# Fitting a nanobody to a cyanobacterial nucleotidyl transferase domain

A threonine on one helix lies at the heart of this site, with leucine and isoleucine side chains to one side and glutamine and glutamate farther along. The target is a polymerase nucleotidyl transferase domain-containing protein from Cyanobacteriota, and the binder is a nanobody. All structures and changes in binding here come from computation, not measurement.

Target: MSHSPKSLPILQQITEKQSQIEELCQRNQVARLELFGSATSNRFSETASDVDFLVEFAINTPHGAADRFFGLKQGLSELLGYTIDLVEIQTIKNPYFLEAIAPQRLQIYGT

Starting nanobody: QVQLQESGGGLVQPGGSLRLSCAASGTIANRNVLGWYRQAPGKERELVASIFIGGQTYYAESVEGRFTISRDNVKNTLYLQMNSLKPEDTAMYYCRDFKSSSWGQGTQVTVSS

Residues are numbered sequentially along each chain, not by an antibody scheme. Mutations are always in the binder, and each design is built from and compared with the current lead, initially the starting nanobody.

## F52Y and K99Q

Binder Phe52, in CDR2, rests against target Leu11, Ile14 and Leu106, while Lys99, in CDR3, forms a salt bridge with target Glu22. How does the F52Y, K99Q design bind compared with the current lead?

It is predicted to bind far more weakly, with no reliable pose. Burying a hydroxyl among hydrocarbons may be costly, but either mutation could be responsible.

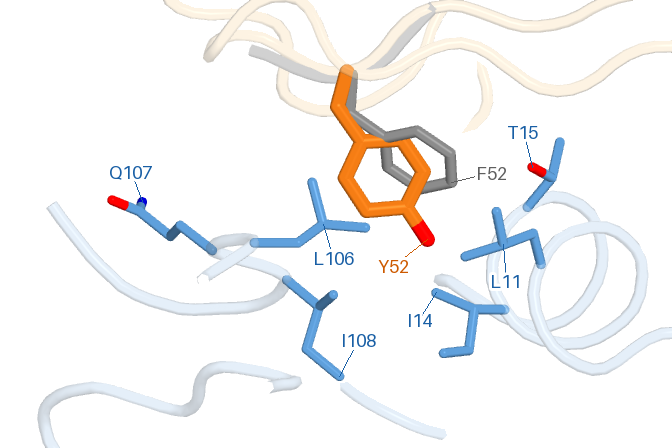
F52Y superimposed near target Leu11, Ile14 and Leu106, with the old side chain gray, the new one orange and target residues blue. Only one of the repeated predictions is pictured each time, with dashes for its possible hydrogen bonds; some don't hold up in repeat predictions, and the text doesn't count them.

## N32S

Asn32, in CDR1, lies against target Ile108 and hydrogen-bonds to its backbone. Does N32S improve affinity?

No, predicted affinity is much poorer, and the binder's placement becomes uncertain. Serine may be too short to reach this strand.

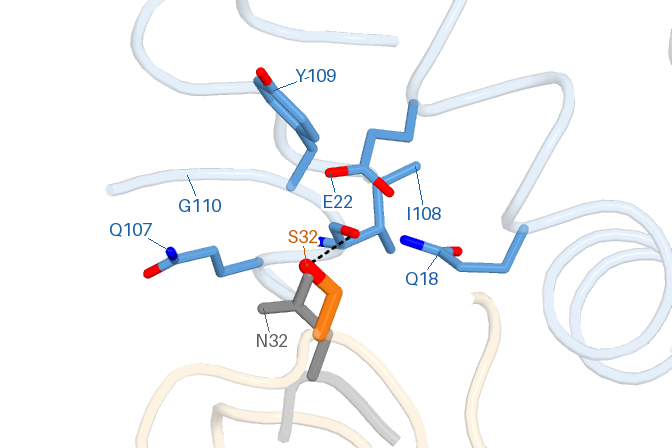
N32S near target Glu22, Ile108 and Tyr109.

## F52L and Y58H

Phe52 covers the hydrophobic patch, and Tyr58, also in CDR2, contacts target Leu11 and Gln12, hydrogen-bonding to the latter. With F52L and Y58H, would the complex be more or less stable?

Far less stable, by prediction, and no convincing pose emerges. Both replacements are smaller and may leave Leu11 poorly covered.

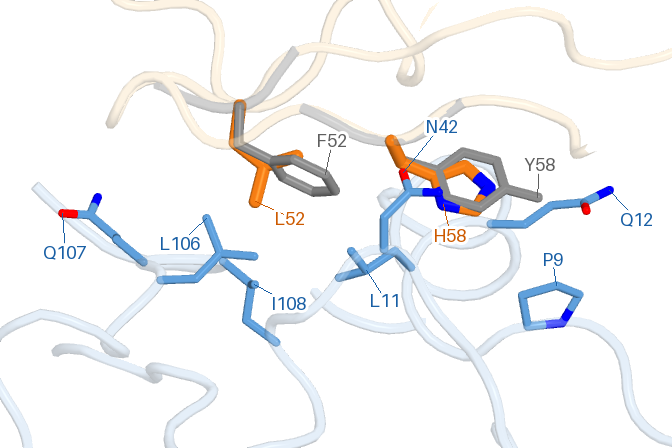
F52L and Y58H superimposed near target Leu11, Gln12 and Leu106.

## S50T and Y58S

Ser50, in CDR2, hydrogen-bonds to target Thr15, beside Tyr58 on Leu11 and Gln12. How would binding shift with S50T and Y58S?

It would be expected to weaken greatly. Thr50 touches Thr15 without the hydrogen bond, and Ser58 only grazes Leu11. Either loss could outweigh the new bonds that form elsewhere.

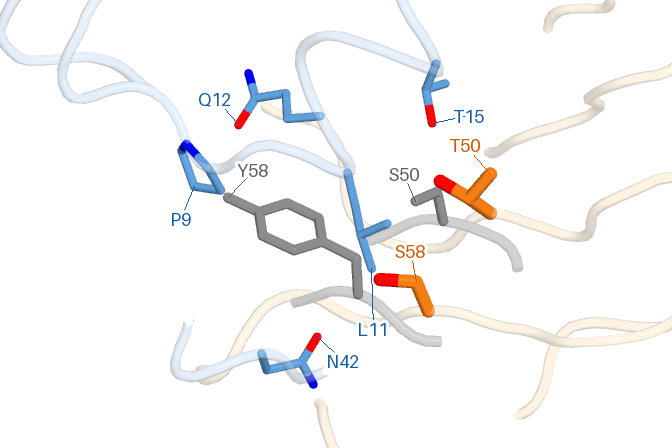
Y58S and S50T near target Leu11, Gln12 and Thr15.

## F52E

The Phe52 ring spans target Leu11 and Ile14 on the helix and Leu106 on a strand. Is F52E harmful or helpful?

Very harmful, the prediction suggests, leaving no dependable pose. This mutation stands alone, and the likely cost is exchanging a hydrophobic ring for a charge that needs water.

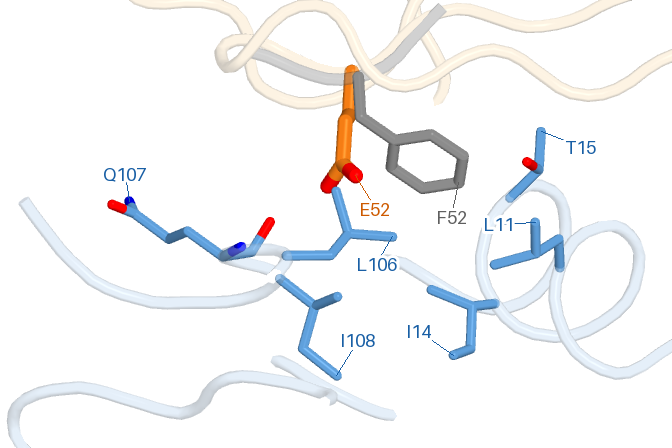
F52E superimposed near target Leu11, Ile14 and Leu106.

## T57L and Y58I

Thr57, in CDR2, only brushes target Leu11 and Asn42, whereas Tyr58 is well engaged with Leu11 and Gln12. How does the T57L, Y58I design compare?

Its modelled binding is far weaker, with no trustworthy placement. Isoleucine may be a poor substitute for a flat ring, though Leu57 could also contribute.

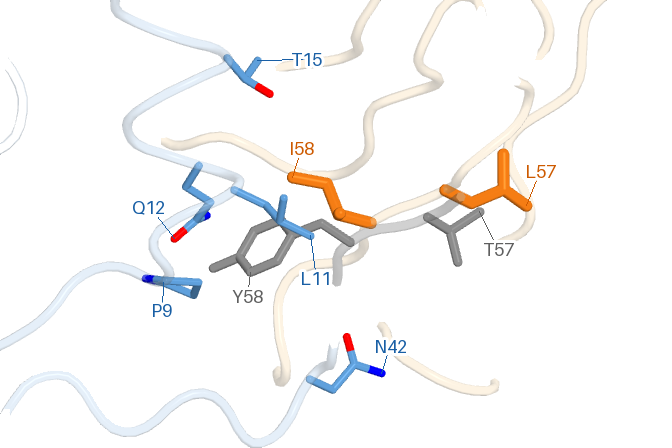
Y58I and T57L near target Leu11, Gln12 and Asn42.

## K99S

Lys99 pairs its charge with target Glu22. Does K99S give better affinity?

Yes, predicted affinity improves, and this design becomes the current lead. Ser99 hydrogen-bonds to Glu22. Binder Asn32 trades its Ile108 backbone bond for bonds to Glu22 and the Gly110 backbone. A short hydroxyl side chain may let both binder residues share the glutamate, while an exposed salt bridge is often worth little.

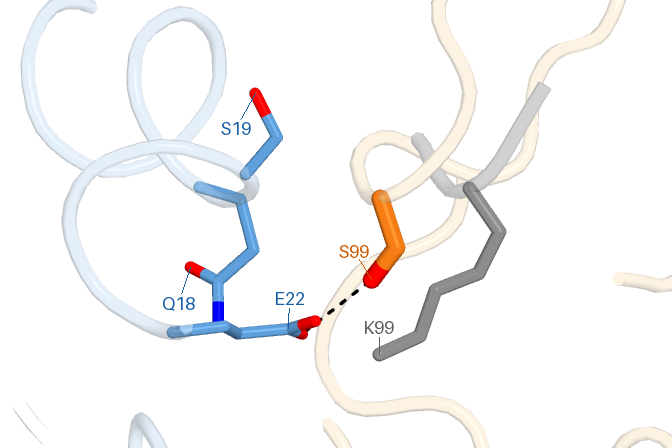
K99S near target Gln18, Ser19 and Glu22, with the two binders superimposed.

## N32Y and Q56D

Asn32 now bonds to target Glu22 and Gly110 and touches Gln18, Ile108 and Tyr109. Gln56, in CDR2, rests on target Leu106 and bonds to the Arg105 backbone. Would N32Y with Q56D make the complex more or less stable?

Much less stable, as computed, with no settled pose. Tyrosine may crowd its niche, or aspartate may bring an unwelcome charge toward Leu106.

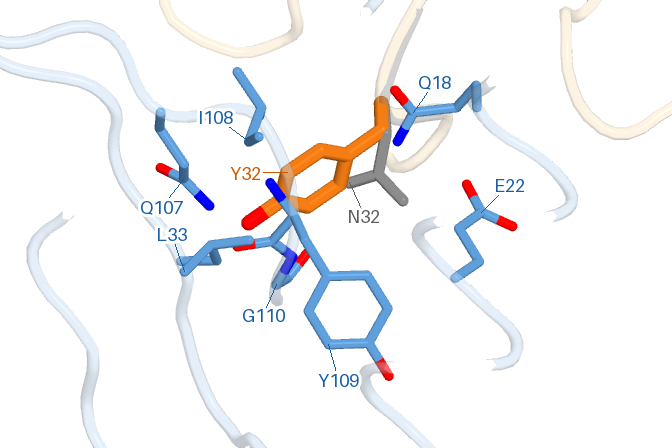
N32Y superimposed near target Glu22, Ile108 and Tyr109.

## S99N

Ser99 hydrogen-bonds to target Glu22. How would binding shift with S99N?

It is predicted to weaken sharply. Asn99 makes only glancing contact with target Ser19 and Glu22. Asparagine can donate hydrogen bonds too, but its geometry seems a poorer match in this design.

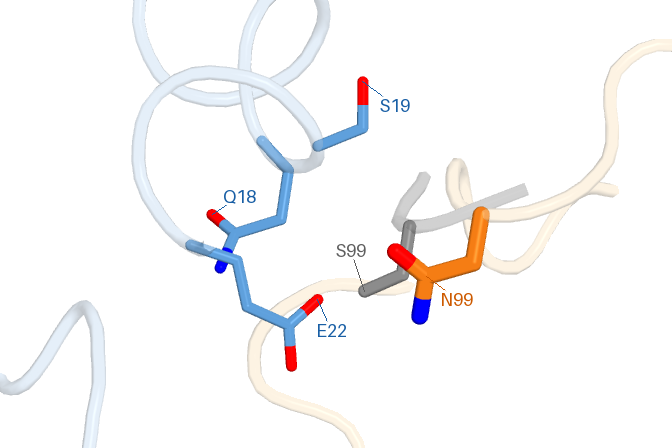
S99N near target Gln18, Ser19 and Glu22.

## V33N and Y59E

Val33, in CDR1, sits against target Thr15 and Gln18, while Tyr59, in CDR2, has little contact with target Asn42. Are V33N and Y59E harmful or helpful?

Helpful, according to the prediction, and both join Ser99 in the current lead. Asn33 keeps valine's packing and adds hydrogen bonds to both polar partners. The Glu59 backbone bonds to that of target Lys6, although binder Tyr37 loses target Glu16. Either mutation could supply the gain.

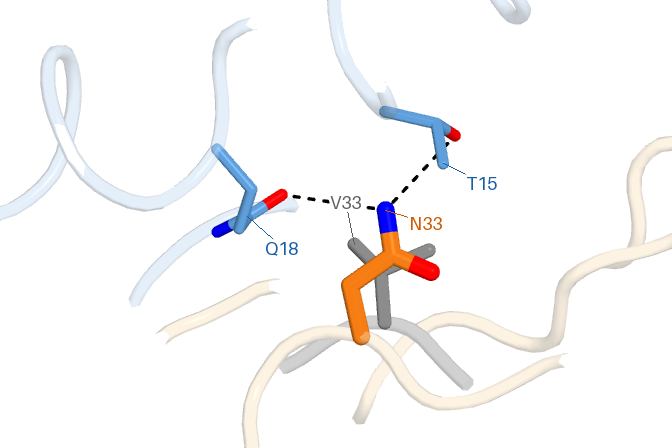
V33N near target Thr15 and Gln18.

## Q56R and E59Y

Gln56 contacts target Leu106 and the Arg105 backbone, and Glu59 holds the Lys6 backbone. How does the Q56R, E59Y design compare?

It is expected to bind far more weakly. Arg56 stays on Leu106 and bonds to the backbones of target Thr40 and Pro103, but Tyr59 finds no lasting partner. The pose moves and binder Asn32 loses Glu22, so the new bonds may come at the expense of the overall fit.

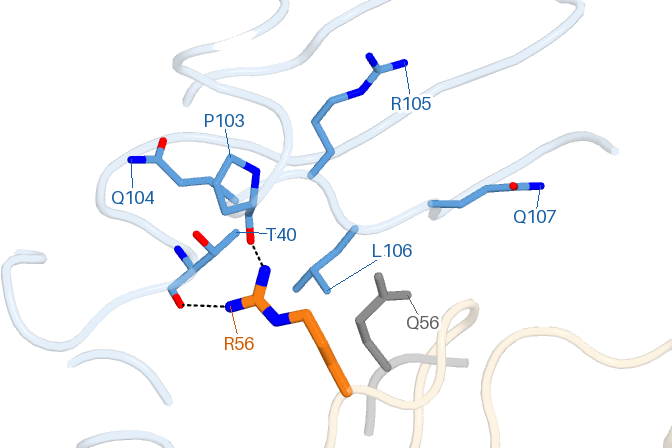
Q56R near target Thr40, Pro103, Arg105 and Leu106.

## S50R and Y58N

Ser50 bonds to target Thr15, and Tyr58 now lies across Ser7, Leu11 and Gln12. Do S50R and Y58N improve affinity?

No, computed affinity is far poorer. Arg50 still bonds to Thr15 and reaches Leu11, but Asn58 scarcely meets the target. Binder Leu47 leaves the helix and Glu59 loses Lys6. Arginine's bulk, the missing ring or both may loosen this region.

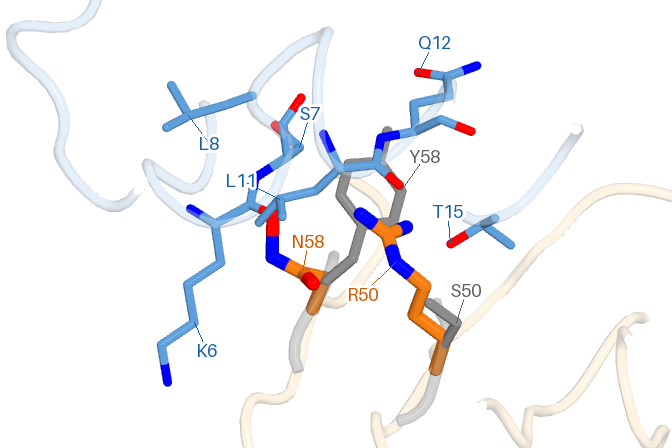
Y58N and S50R near target Ser7, Leu11, Gln12 and Thr15.

## Y58F

Tyr58 combines packing on target Ser7, Leu11 and Gln12 with a hydrogen bond to Gln12. Would Y58F make the complex more or less stable?

Predicted stability is about equal, so the current lead keeps tyrosine. Phe58 preserves the packing without the bond, suggesting that the ring matters more than the hydroxyl.

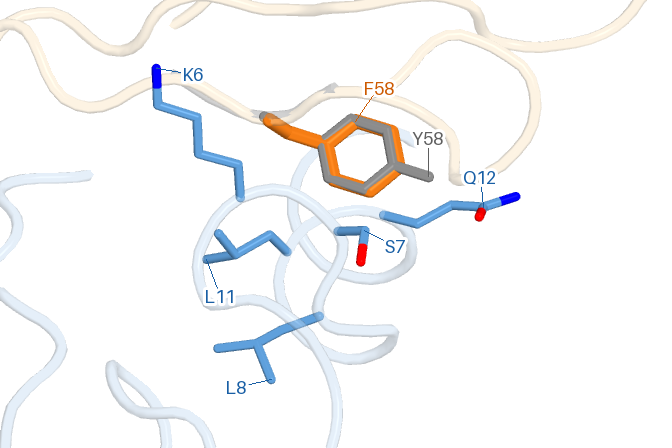
Y58F near target Ser7, Leu11 and Gln12.

## T57I and F98N

Thr57 skims target Lys6 and Leu11. Phe98, in CDR3, lies on target Thr15 and Gln18 and makes a backbone bond with Ser19. How would binding shift with T57I and F98N?

It is predicted to strengthen, and both mutations enter the current lead. Ile57 remains peripheral, while Asn98 keeps Gln18 and the Ser19 bond but gives up Thr15. The contacts do not explain the gain or show which mutation provides it.

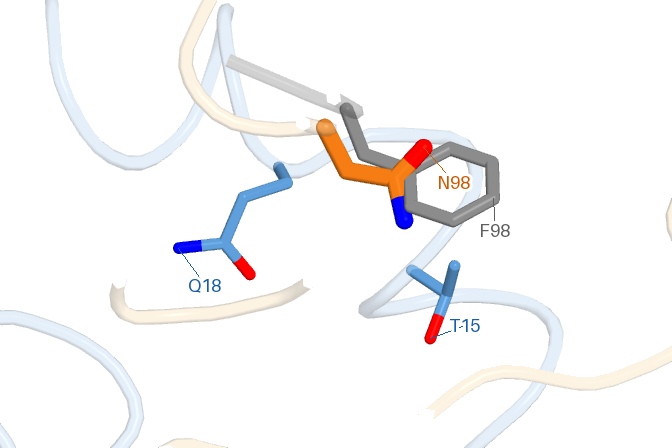
F98N near target Thr15 and Gln18.

## N32M

Asn32 bonds to target Glu22 and rests on Ile108 and Tyr109. Is N32M harmful or helpful?

Neither, by prediction, and asparagine stays. Met32 loses the Glu22 bond but lies along Gln107, Ile108 and Tyr109. Broader packing on the strand plausibly makes up the difference.

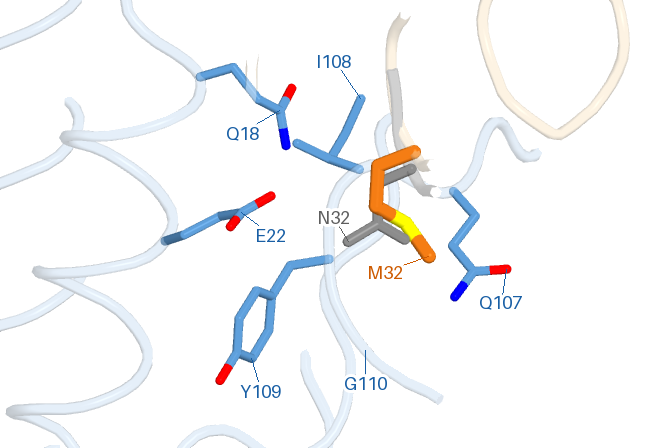
N32M near target Glu22, Gln107, Ile108 and Tyr109.

## N32V and S99N

Asn32 and Ser99 both bond to target Glu22, with Asn32 also touching Ile108 and Tyr109. How does the N32V, S99N design compare?

Its modelled binding is weaker. Val32 retains only Ile108, and the binder's backbone bonds to target Lys6 and Ser19 disappear. Asn99 does bond to Glu22 this time, so its fit appears to depend on its surroundings. Valine's short reach may contribute, but S99N has already been unfavorable alone.

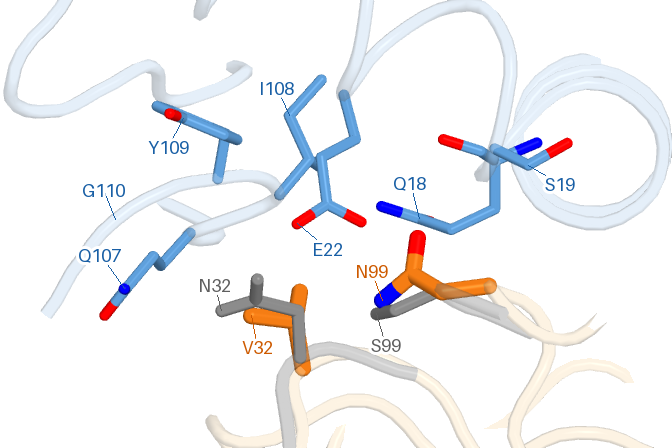
N32V and S99N near target Glu22, Ile108 and Tyr109.

## N33L

Asn33 packs against and hydrogen-bonds to target Thr15 and Gln18. Does N33L give better affinity?

No, predicted affinity falls steeply. Leu33 touches both but bonds to neither, and binder Asn32, Leu47 and Ser50 each lose some packing. This spot seems to favor a compact polar side chain.

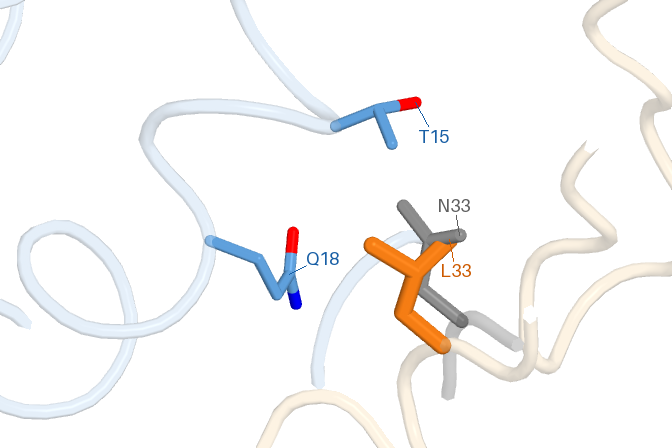
N33L near target Thr15 and Gln18.

## N98R

Asn98 rests on target Gln18 and shares a backbone bond with Ser19. Would N98R make the complex more or less stable?

Far less stable, in the prediction, and no credible pose is found. Since the bulky phenylalanine is tolerated here, arginine's charge or reach is a likelier cause than bulk alone.

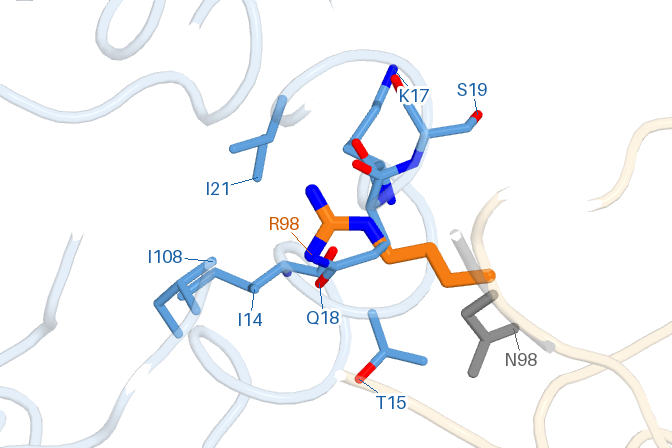
N98R superimposed near target Thr15, Lys17, Gln18 and Ser19.

## What this target wants from a binder

The best design carries V33N, T57I, Y59E, F98N and K99S. It is predicted to bind far better than the starting nanobody, with a confidently modelled interface.

Final nanobody: QVQLQESGGGLVQPGGSLRLSCAASGTIANRNNLGWYRQAPGKERELVASIFIGGQIYEAESVEGRFTISRDNVKNTLYLQMNSLKPEDTAMYYCRDNSSSSWGQGTQVTVSS

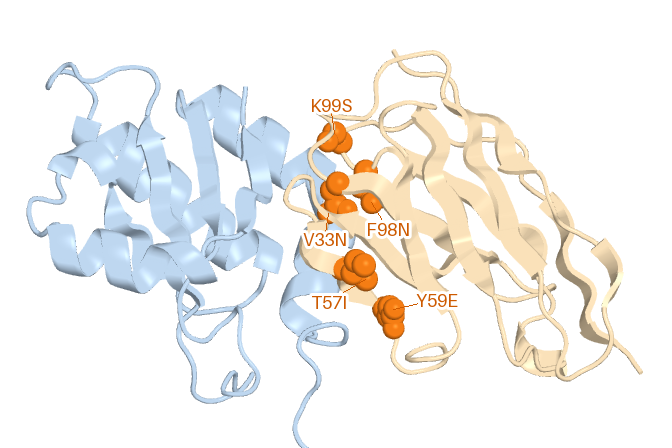
The final complex, with the target pale blue, the binder pale orange and side chains that differ from the start as orange spheres.

The predictions favor an aromatic core. Binder Phe52 covers target Leu11, Ile14, Leu106 and Ile108, while tyrosine or phenylalanine at 58 covers Ser7, Leu11 and Gln12. Every design that replaces Phe52 or removes the six-membered ring at 58 fares badly, though most carry another change as well.

Along the helix, they favor compact polar binder residues: Asn33 for target Thr15 and Gln18, Ser50 for Thr15, and Ser99 for Glu22. Position 32 appears to need enough reach to lie along target Ile108 and Tyr109, which asparagine and methionine both provide. Binder Leu47, Ile53 and Gln56 add packing, and Glu59 and Asn98 anchor either end through backbone bonds, although the latter two and Ile57 enter only as parts of paired mutations.

The clearest things to avoid, each predicted to be costly on its own, are serine at 32, leucine at 33, glutamate at 52, arginine at 98 and asparagine at 99.